Reshaping a nanobody against an NlpC/P60 protein

The surface our nanobody covers belongs to an NlpC/P60 domain-containing protein from Pseudoclavibacter endophyticus. It takes in a glycine-rich loop bearing a tryptophan, the largely nonpolar face of the helix that follows, nearby strands and loops, and the end of the chain. Every structure and effect described here comes from computation rather than measurement.

The target sequence: MMGGGAGWACDEFTQAVYAQAGISLPRGVSAQAAGGTQTSNPQVGDLVVFSGHIGIYAGGNMMWDNPGYASSYVGWQNVYRSMDVIPGGYYFVTYR

The starting nanobody: QVQLVETGGGLVQPGGSLRLSCAASGFTFSIALMGWARQVPGKGLEWVSYIDSSGKTDYQDSVKGRFTISRDNAKSTVYLQMNSLKPEDTAVYYCATLILDSVTLSLSQSWGQGTQVTVSS

Numbering runs sequentially along each chain, with no antibody scheme. All changes are in the binder, and each mutant is compared with the reference, the best design so far.

1. Q: How is predicted binding affected by Y50F? A: Positively. In CDR2, Tyr50 lies against target Trp8, Phe13 and Trp76 and hydrogen-bonds to Asn66. Phenylalanine keeps Trp8 and Phe13, trades Trp76 for Val79 and gives up that bond, suggesting that this aromatic patch suits a plain ring. Binder Asp58 also shifts its backbone partner from target Gly7 to Trp8. Y50F joins the reference.

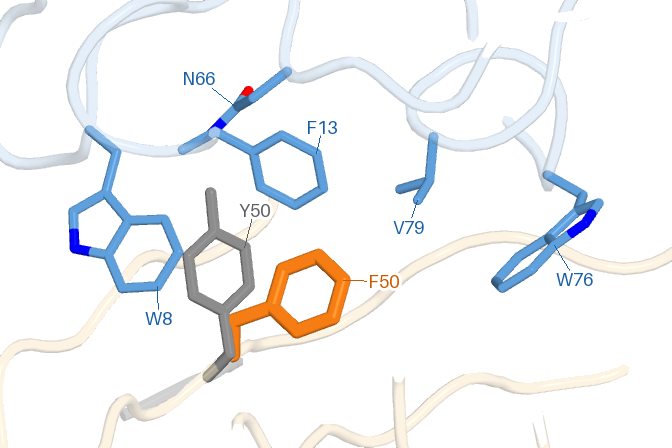
Y50F, with the old side chain gray, the new one orange, and target residues including Trp8, Phe13 and Asn66 blue. Here and below, any dashes link polar atoms that lie close in one sampled model; the text counts only contacts that most of the models share.

2. Q: Should S102F be considered a gain-of-binding mutant? A: No, it is predicted to lose a great deal of binding. Ser102 in CDR3 rests on Ala21 of the target helix. The mutant cannot be placed reliably, so we can only infer that a large ring lacks room there.

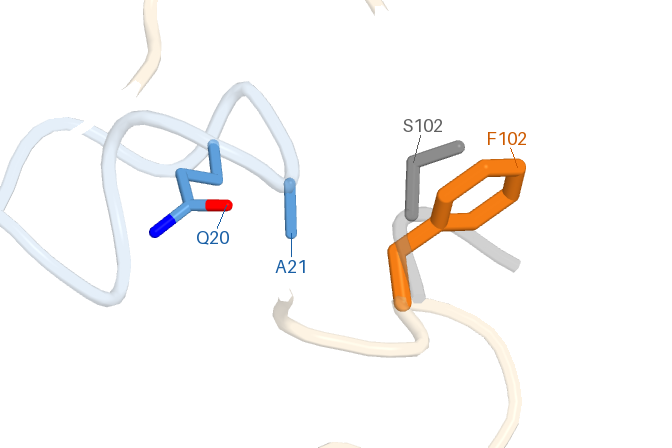
S102F beside target Gln20 and Ala21.

3. Q: Is D58V tolerated without loss of affinity? A: No, predicted affinity falls. Asp58 in CDR2 sits against target Gly7 and Trp8, hydrogen-bonding to the Trp8 backbone and to Asn66. Valine keeps the packing but can make neither bond, and binder Thr57 loses its backbone bond to Trp8 too. These polar links probably help hold the target loop.

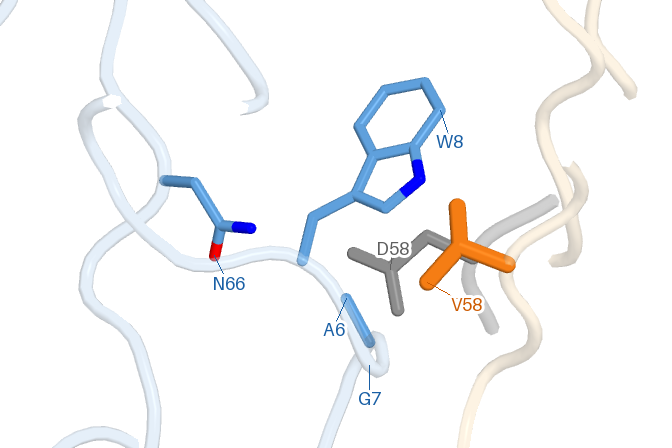
D58V with target Gly7, Trp8 and Asn66.

4. Q: How does L98T affect binding? A: Negatively, by prediction. Leu98 in CDR3 contacts target Phe13 and Trp64, while its backbone bonds to Gln20. No dependable complex emerges with threonine, which may be too short and polar to reach between those rings.

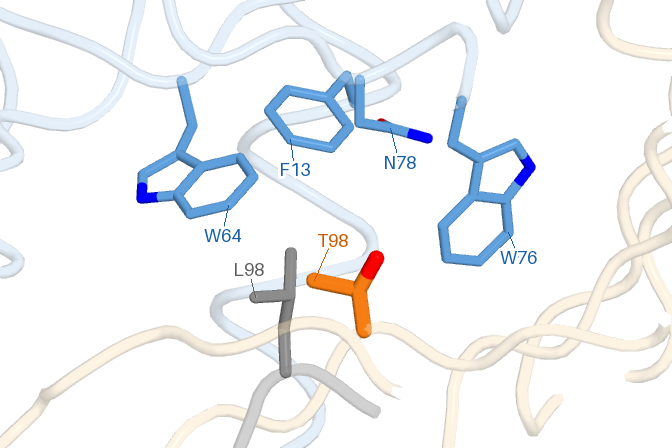
L98T near target Phe13, Trp64 and Trp76.

5. Q: Does L100V count as a gain-of-binding mutant? A: No, modelled binding weakens. Leu100 in CDR3 nestles against Val17, Tyr18 and Ala21 on the target helix. Valine leaves the binding arrangement uncertain. Since it is also nonpolar, leucine's length and shape seem to matter.

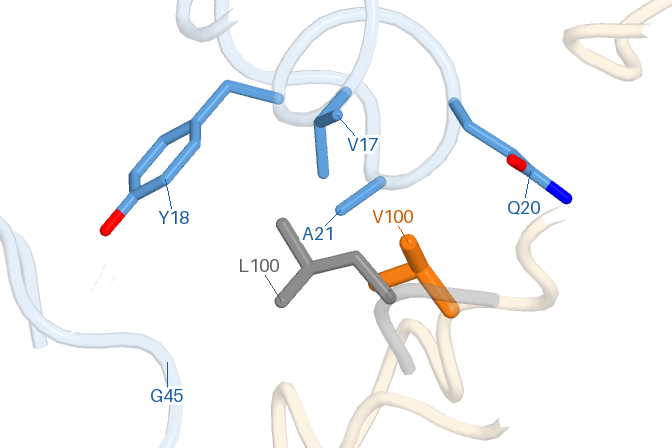
L100V with target Val17, Tyr18 and Ala21.

6. Q: Can the binder take D52K without losing affinity? A: No, it is expected to lose affinity. Asp52 in CDR2 leans on target Trp8. A long, positive side chain may fit poorly beside that ring, but there is no trustworthy mutant structure to show it.

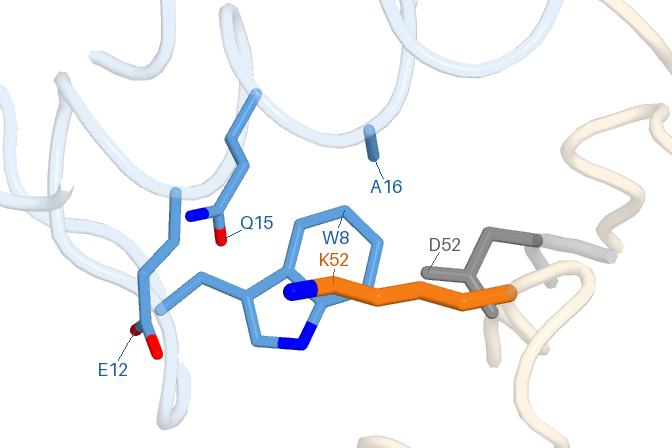
D52K near target Trp8, Glu12 and Ala16.

7. Q: What does S106L do to predicted binding? A: It improves it. Ser106 in CDR3 only grazes target Val44 and Arg96, whereas leucine settles onto Gln43 and Val44. The backbone of binder Thr104 switches from target Arg96 to Gln43, and binder Leu105 and Leu107 gain backbone bonds to Gln43 and Val44, respectively. The added packing plausibly seats CDR3 along this target loop. S106L is carried forward.

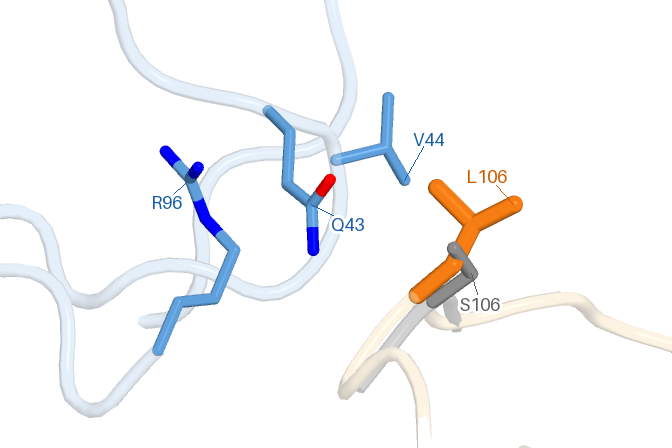
S106L with target Gln43, Val44 and Arg96.

8. Q: Do A32Q, D52N and L98Y together make a gain-of-binding mutant? A: No, computed binding drops sharply. In the reference, Ala32 of CDR1 scarcely reaches target Gln20, binder Asp52 meets target Trp8, and binder Leu98 meets target Phe13 and Trp64. The larger glutamine and tyrosine could cause crowding, but with no reliable complex and three changes at once, we cannot assign blame.

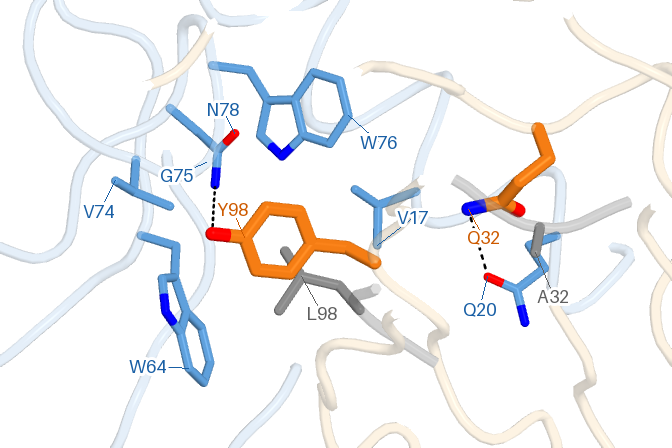
L98Y and A32Q with target Val17, Gln20, Trp64 and Trp76.

9. Q: Is Q109V tolerated without loss of affinity? A: Yes, and predicted affinity even improves. Both side chains at this CDR3 position touch target Trp64, but compact, nonpolar valine is presumably the better partner for its ring. Elsewhere, binder Leu33 gains a backbone bond to target Gln20, while binder Phe50 leaves target Val79. Q109V enters the reference.

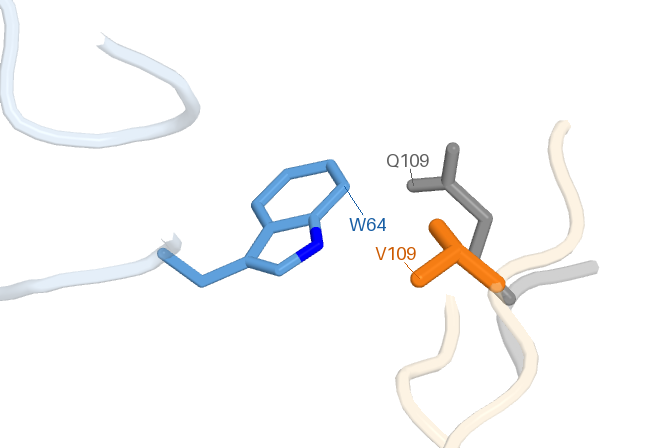
Q109V beside target Trp64.

10. Q: How is binding affected by L106N? A: Negatively, in the prediction. Asparagine exchanges leucine's packing on target Gln43 and Val44 for a hydrogen bond to Arg96. The backbones of binder Thr104 and Leu105 follow it from Gln43 to Arg96. The new bonds apparently do not repay what is lost.

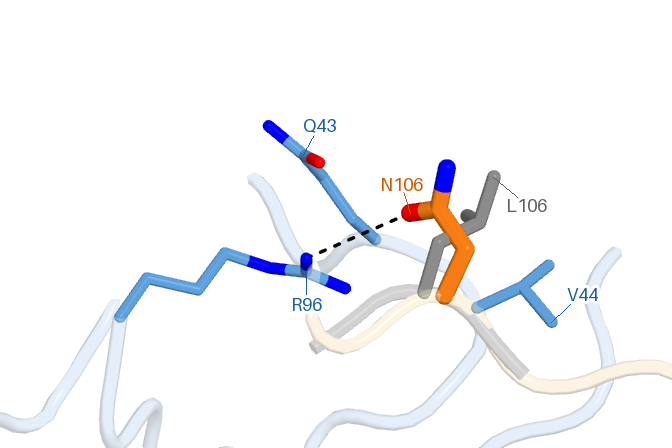
L106N with target Gln43, Val44 and Arg96.

11. Q: Should we call L106S a gain-of-binding mutant? A: No, it loses predicted binding. The restored serine merely brushes target Val44, and binder Leu33 loses contact with target Val17. The neighbouring backbone bonds survive this time, which suggests that leucine's packing has value of its own.

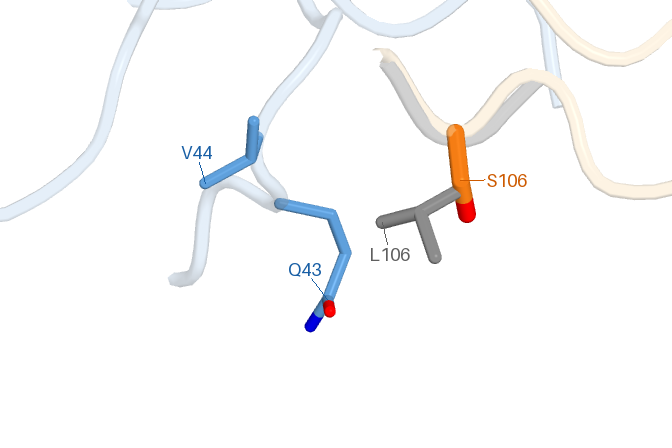
L106S beside target Gln43 and Val44.

12. Q: Are T57N, D58N and S102N tolerated together? A: No, computed affinity is lost. In CDR2, position 57 gives up its backbone bond to target Trp8. Binder Asn58 still touches Trp8, but loses target Gly7 and the bonds to Trp8 and Asn66. Binder Asn102 stays on target Ala21. The contacts point toward CDR2, though no change is isolated.

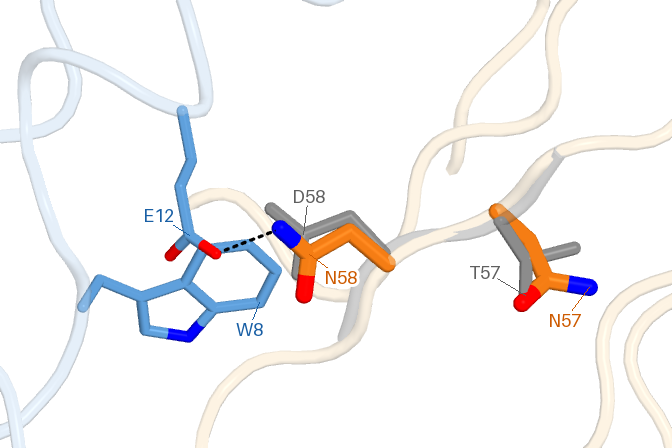
D58N and T57N near target Trp8 and Glu12, with the old binder laid onto the new pose.

13. Q: How does binding respond to L105E? A: Very negatively, by prediction. Leu105 in CDR3 lies among target Ile23, Tyr95 and Arg96, with its backbone bonded to Gln43. We might imagine glutamate pairing with the arginine, yet no convincing complex appears. A charge is probably costly against the isoleucine and tyrosine.

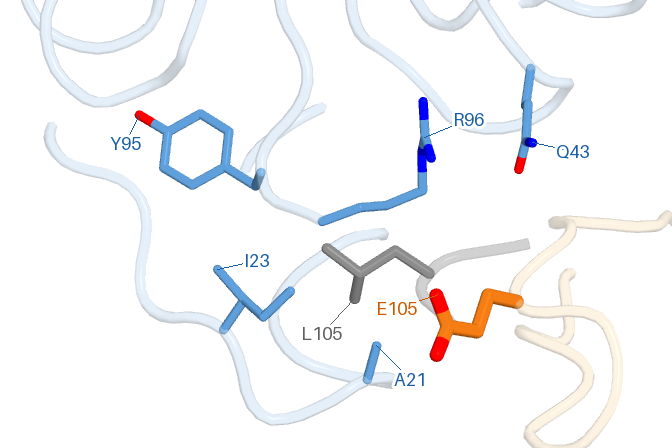
L105E with target Ile23, Gln43, Tyr95 and Arg96.

14. Q: Do D52P, T57I and I99L together make a gain-of-binding mutant? A: Yes, it gains predicted binding. In CDR2, Pro52 keeps aspartate's contact with target Trp8. Binder Ile57 only skims Trp8, losing threonine's backbone bond, while binder Lys56 gains one to the same tryptophan. Position 99 in CDR3 hardly meets target Gln20 before or after. Proline may favor a useful CDR2 shape, but the credit belongs to the set, and all three changes are kept.

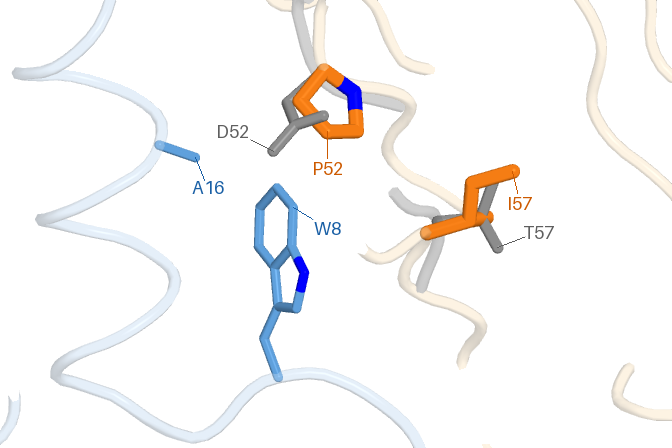
D52P and T57I with target Trp8 and Ala16.

15. Q: Is L100Q tolerated without loss of affinity? A: No, modelled affinity declines. Glutamine retains leucine's contacts with target Val17, Tyr18 and Ala21 and adds a hydrogen bond to the Gly45 backbone, while binder Leu105 loses its bond to target Gln43. Burying an amide on this nonpolar face likely costs more than the new bond returns.

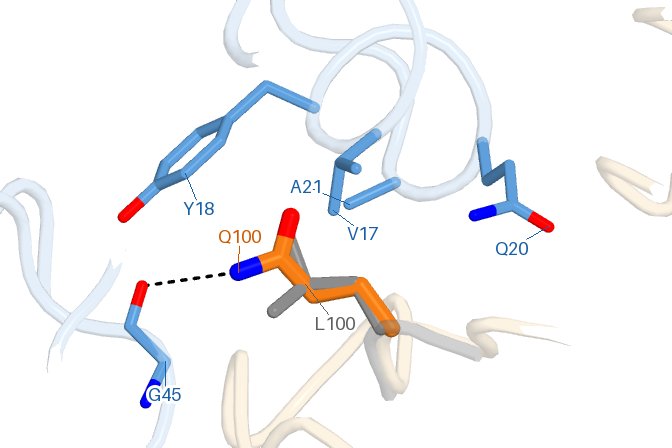
L100Q with target Val17, Tyr18, Ala21 and Gly45.

16. Q: How is predicted binding affected by L33T? A: Negatively. Leu33 in CDR1 spans target Trp8, Ala16, Val17 and Gln20. Threonine keeps the backbone bond to Gln20 and adds a bond to the Ala16 backbone, but forfeits the packing. Binder Leu45 and Lys64 also part from target Val79 and Ala6, respectively. Again, a hydrogen bond seems a poor exchange for nonpolar contact.

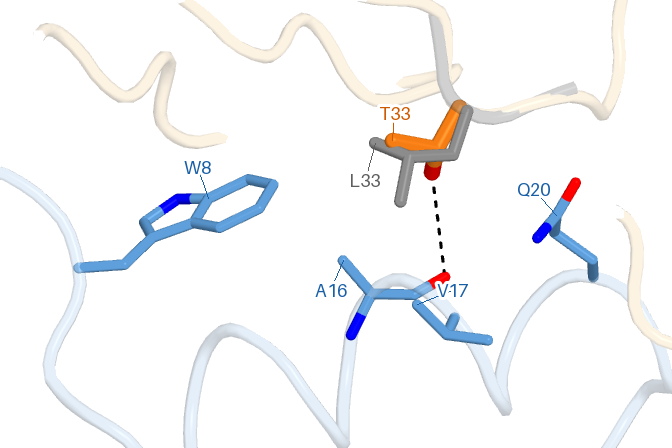
L33T with target Trp8, Ala16, Val17 and Gln20.

17. Q: Should L98Y, L99T and L100G together be considered a gain-of-binding mutant? A: No, the predicted loss is large. In the reference, these CDR3 leucines respectively contact target Phe13, graze Gln20, and cover Val17, Tyr18 and Ala21. The mutant has no credible placement. Glycine would leave that helix face bare and tyrosine might crowd Phe13, but the effects cannot be separated.

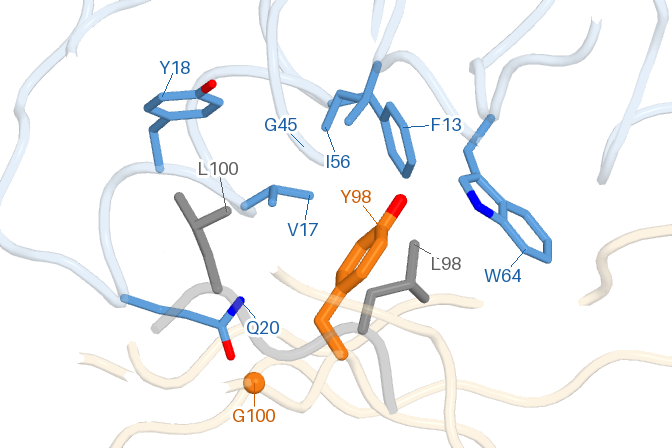
L98Y and L100G near target Phe13, Val17 and Tyr18, with the mutant laid onto the earlier design's pose.

The best design overall is mutant 14, which carries Y50F, D52P, T57I, I99L, S106L and Q109V. It is predicted to bind far better than the starting nanobody, with a confidently modelled interface.

Its sequence: QVQLVETGGGLVQPGGSLRLSCAASGFTFSIALMGWARQVPGKGLEWVSFIPSSGKIDYQDSVKGRFTISRDNAKSTVYLQMNSLKPEDTAVYYCATLLLDSVTLLLSVSWGQGTQVTVSS

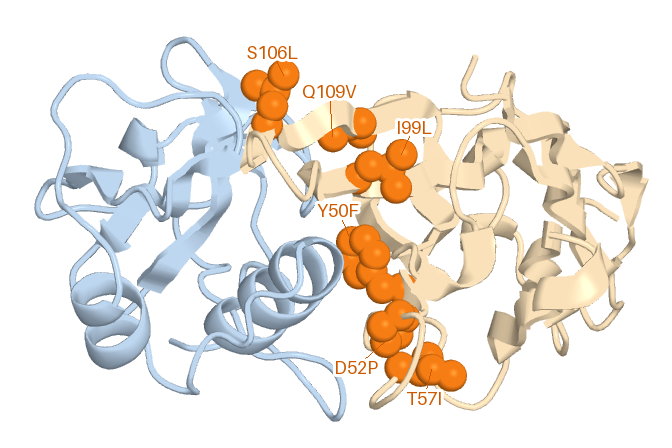
The final complex, with the target pale blue, the binder pale orange, and side chains that differ from the start as orange spheres.

So what does this target want from a binder? On its helix, the predictions favor leucines at binder positions 33, 98 and 100. Further along CDR3, they favor Leu105 against target Ile23 and Tyr95, Leu106 against target Gln43 and Val44, and Val109 against target Trp64. Around target Trp8, they favor a plain aromatic ring at binder position 50, a hydrogen-bonding aspartate at 58, and Pro52 with Ile57, a pair supported only in combination with Leu99.

The predictions argue against shortening the interface leucines or making them polar, even when that adds a hydrogen bond. They also disfavor a bulky ring at binder position 102, lysine at 52, and the loss of Asp58's polar links.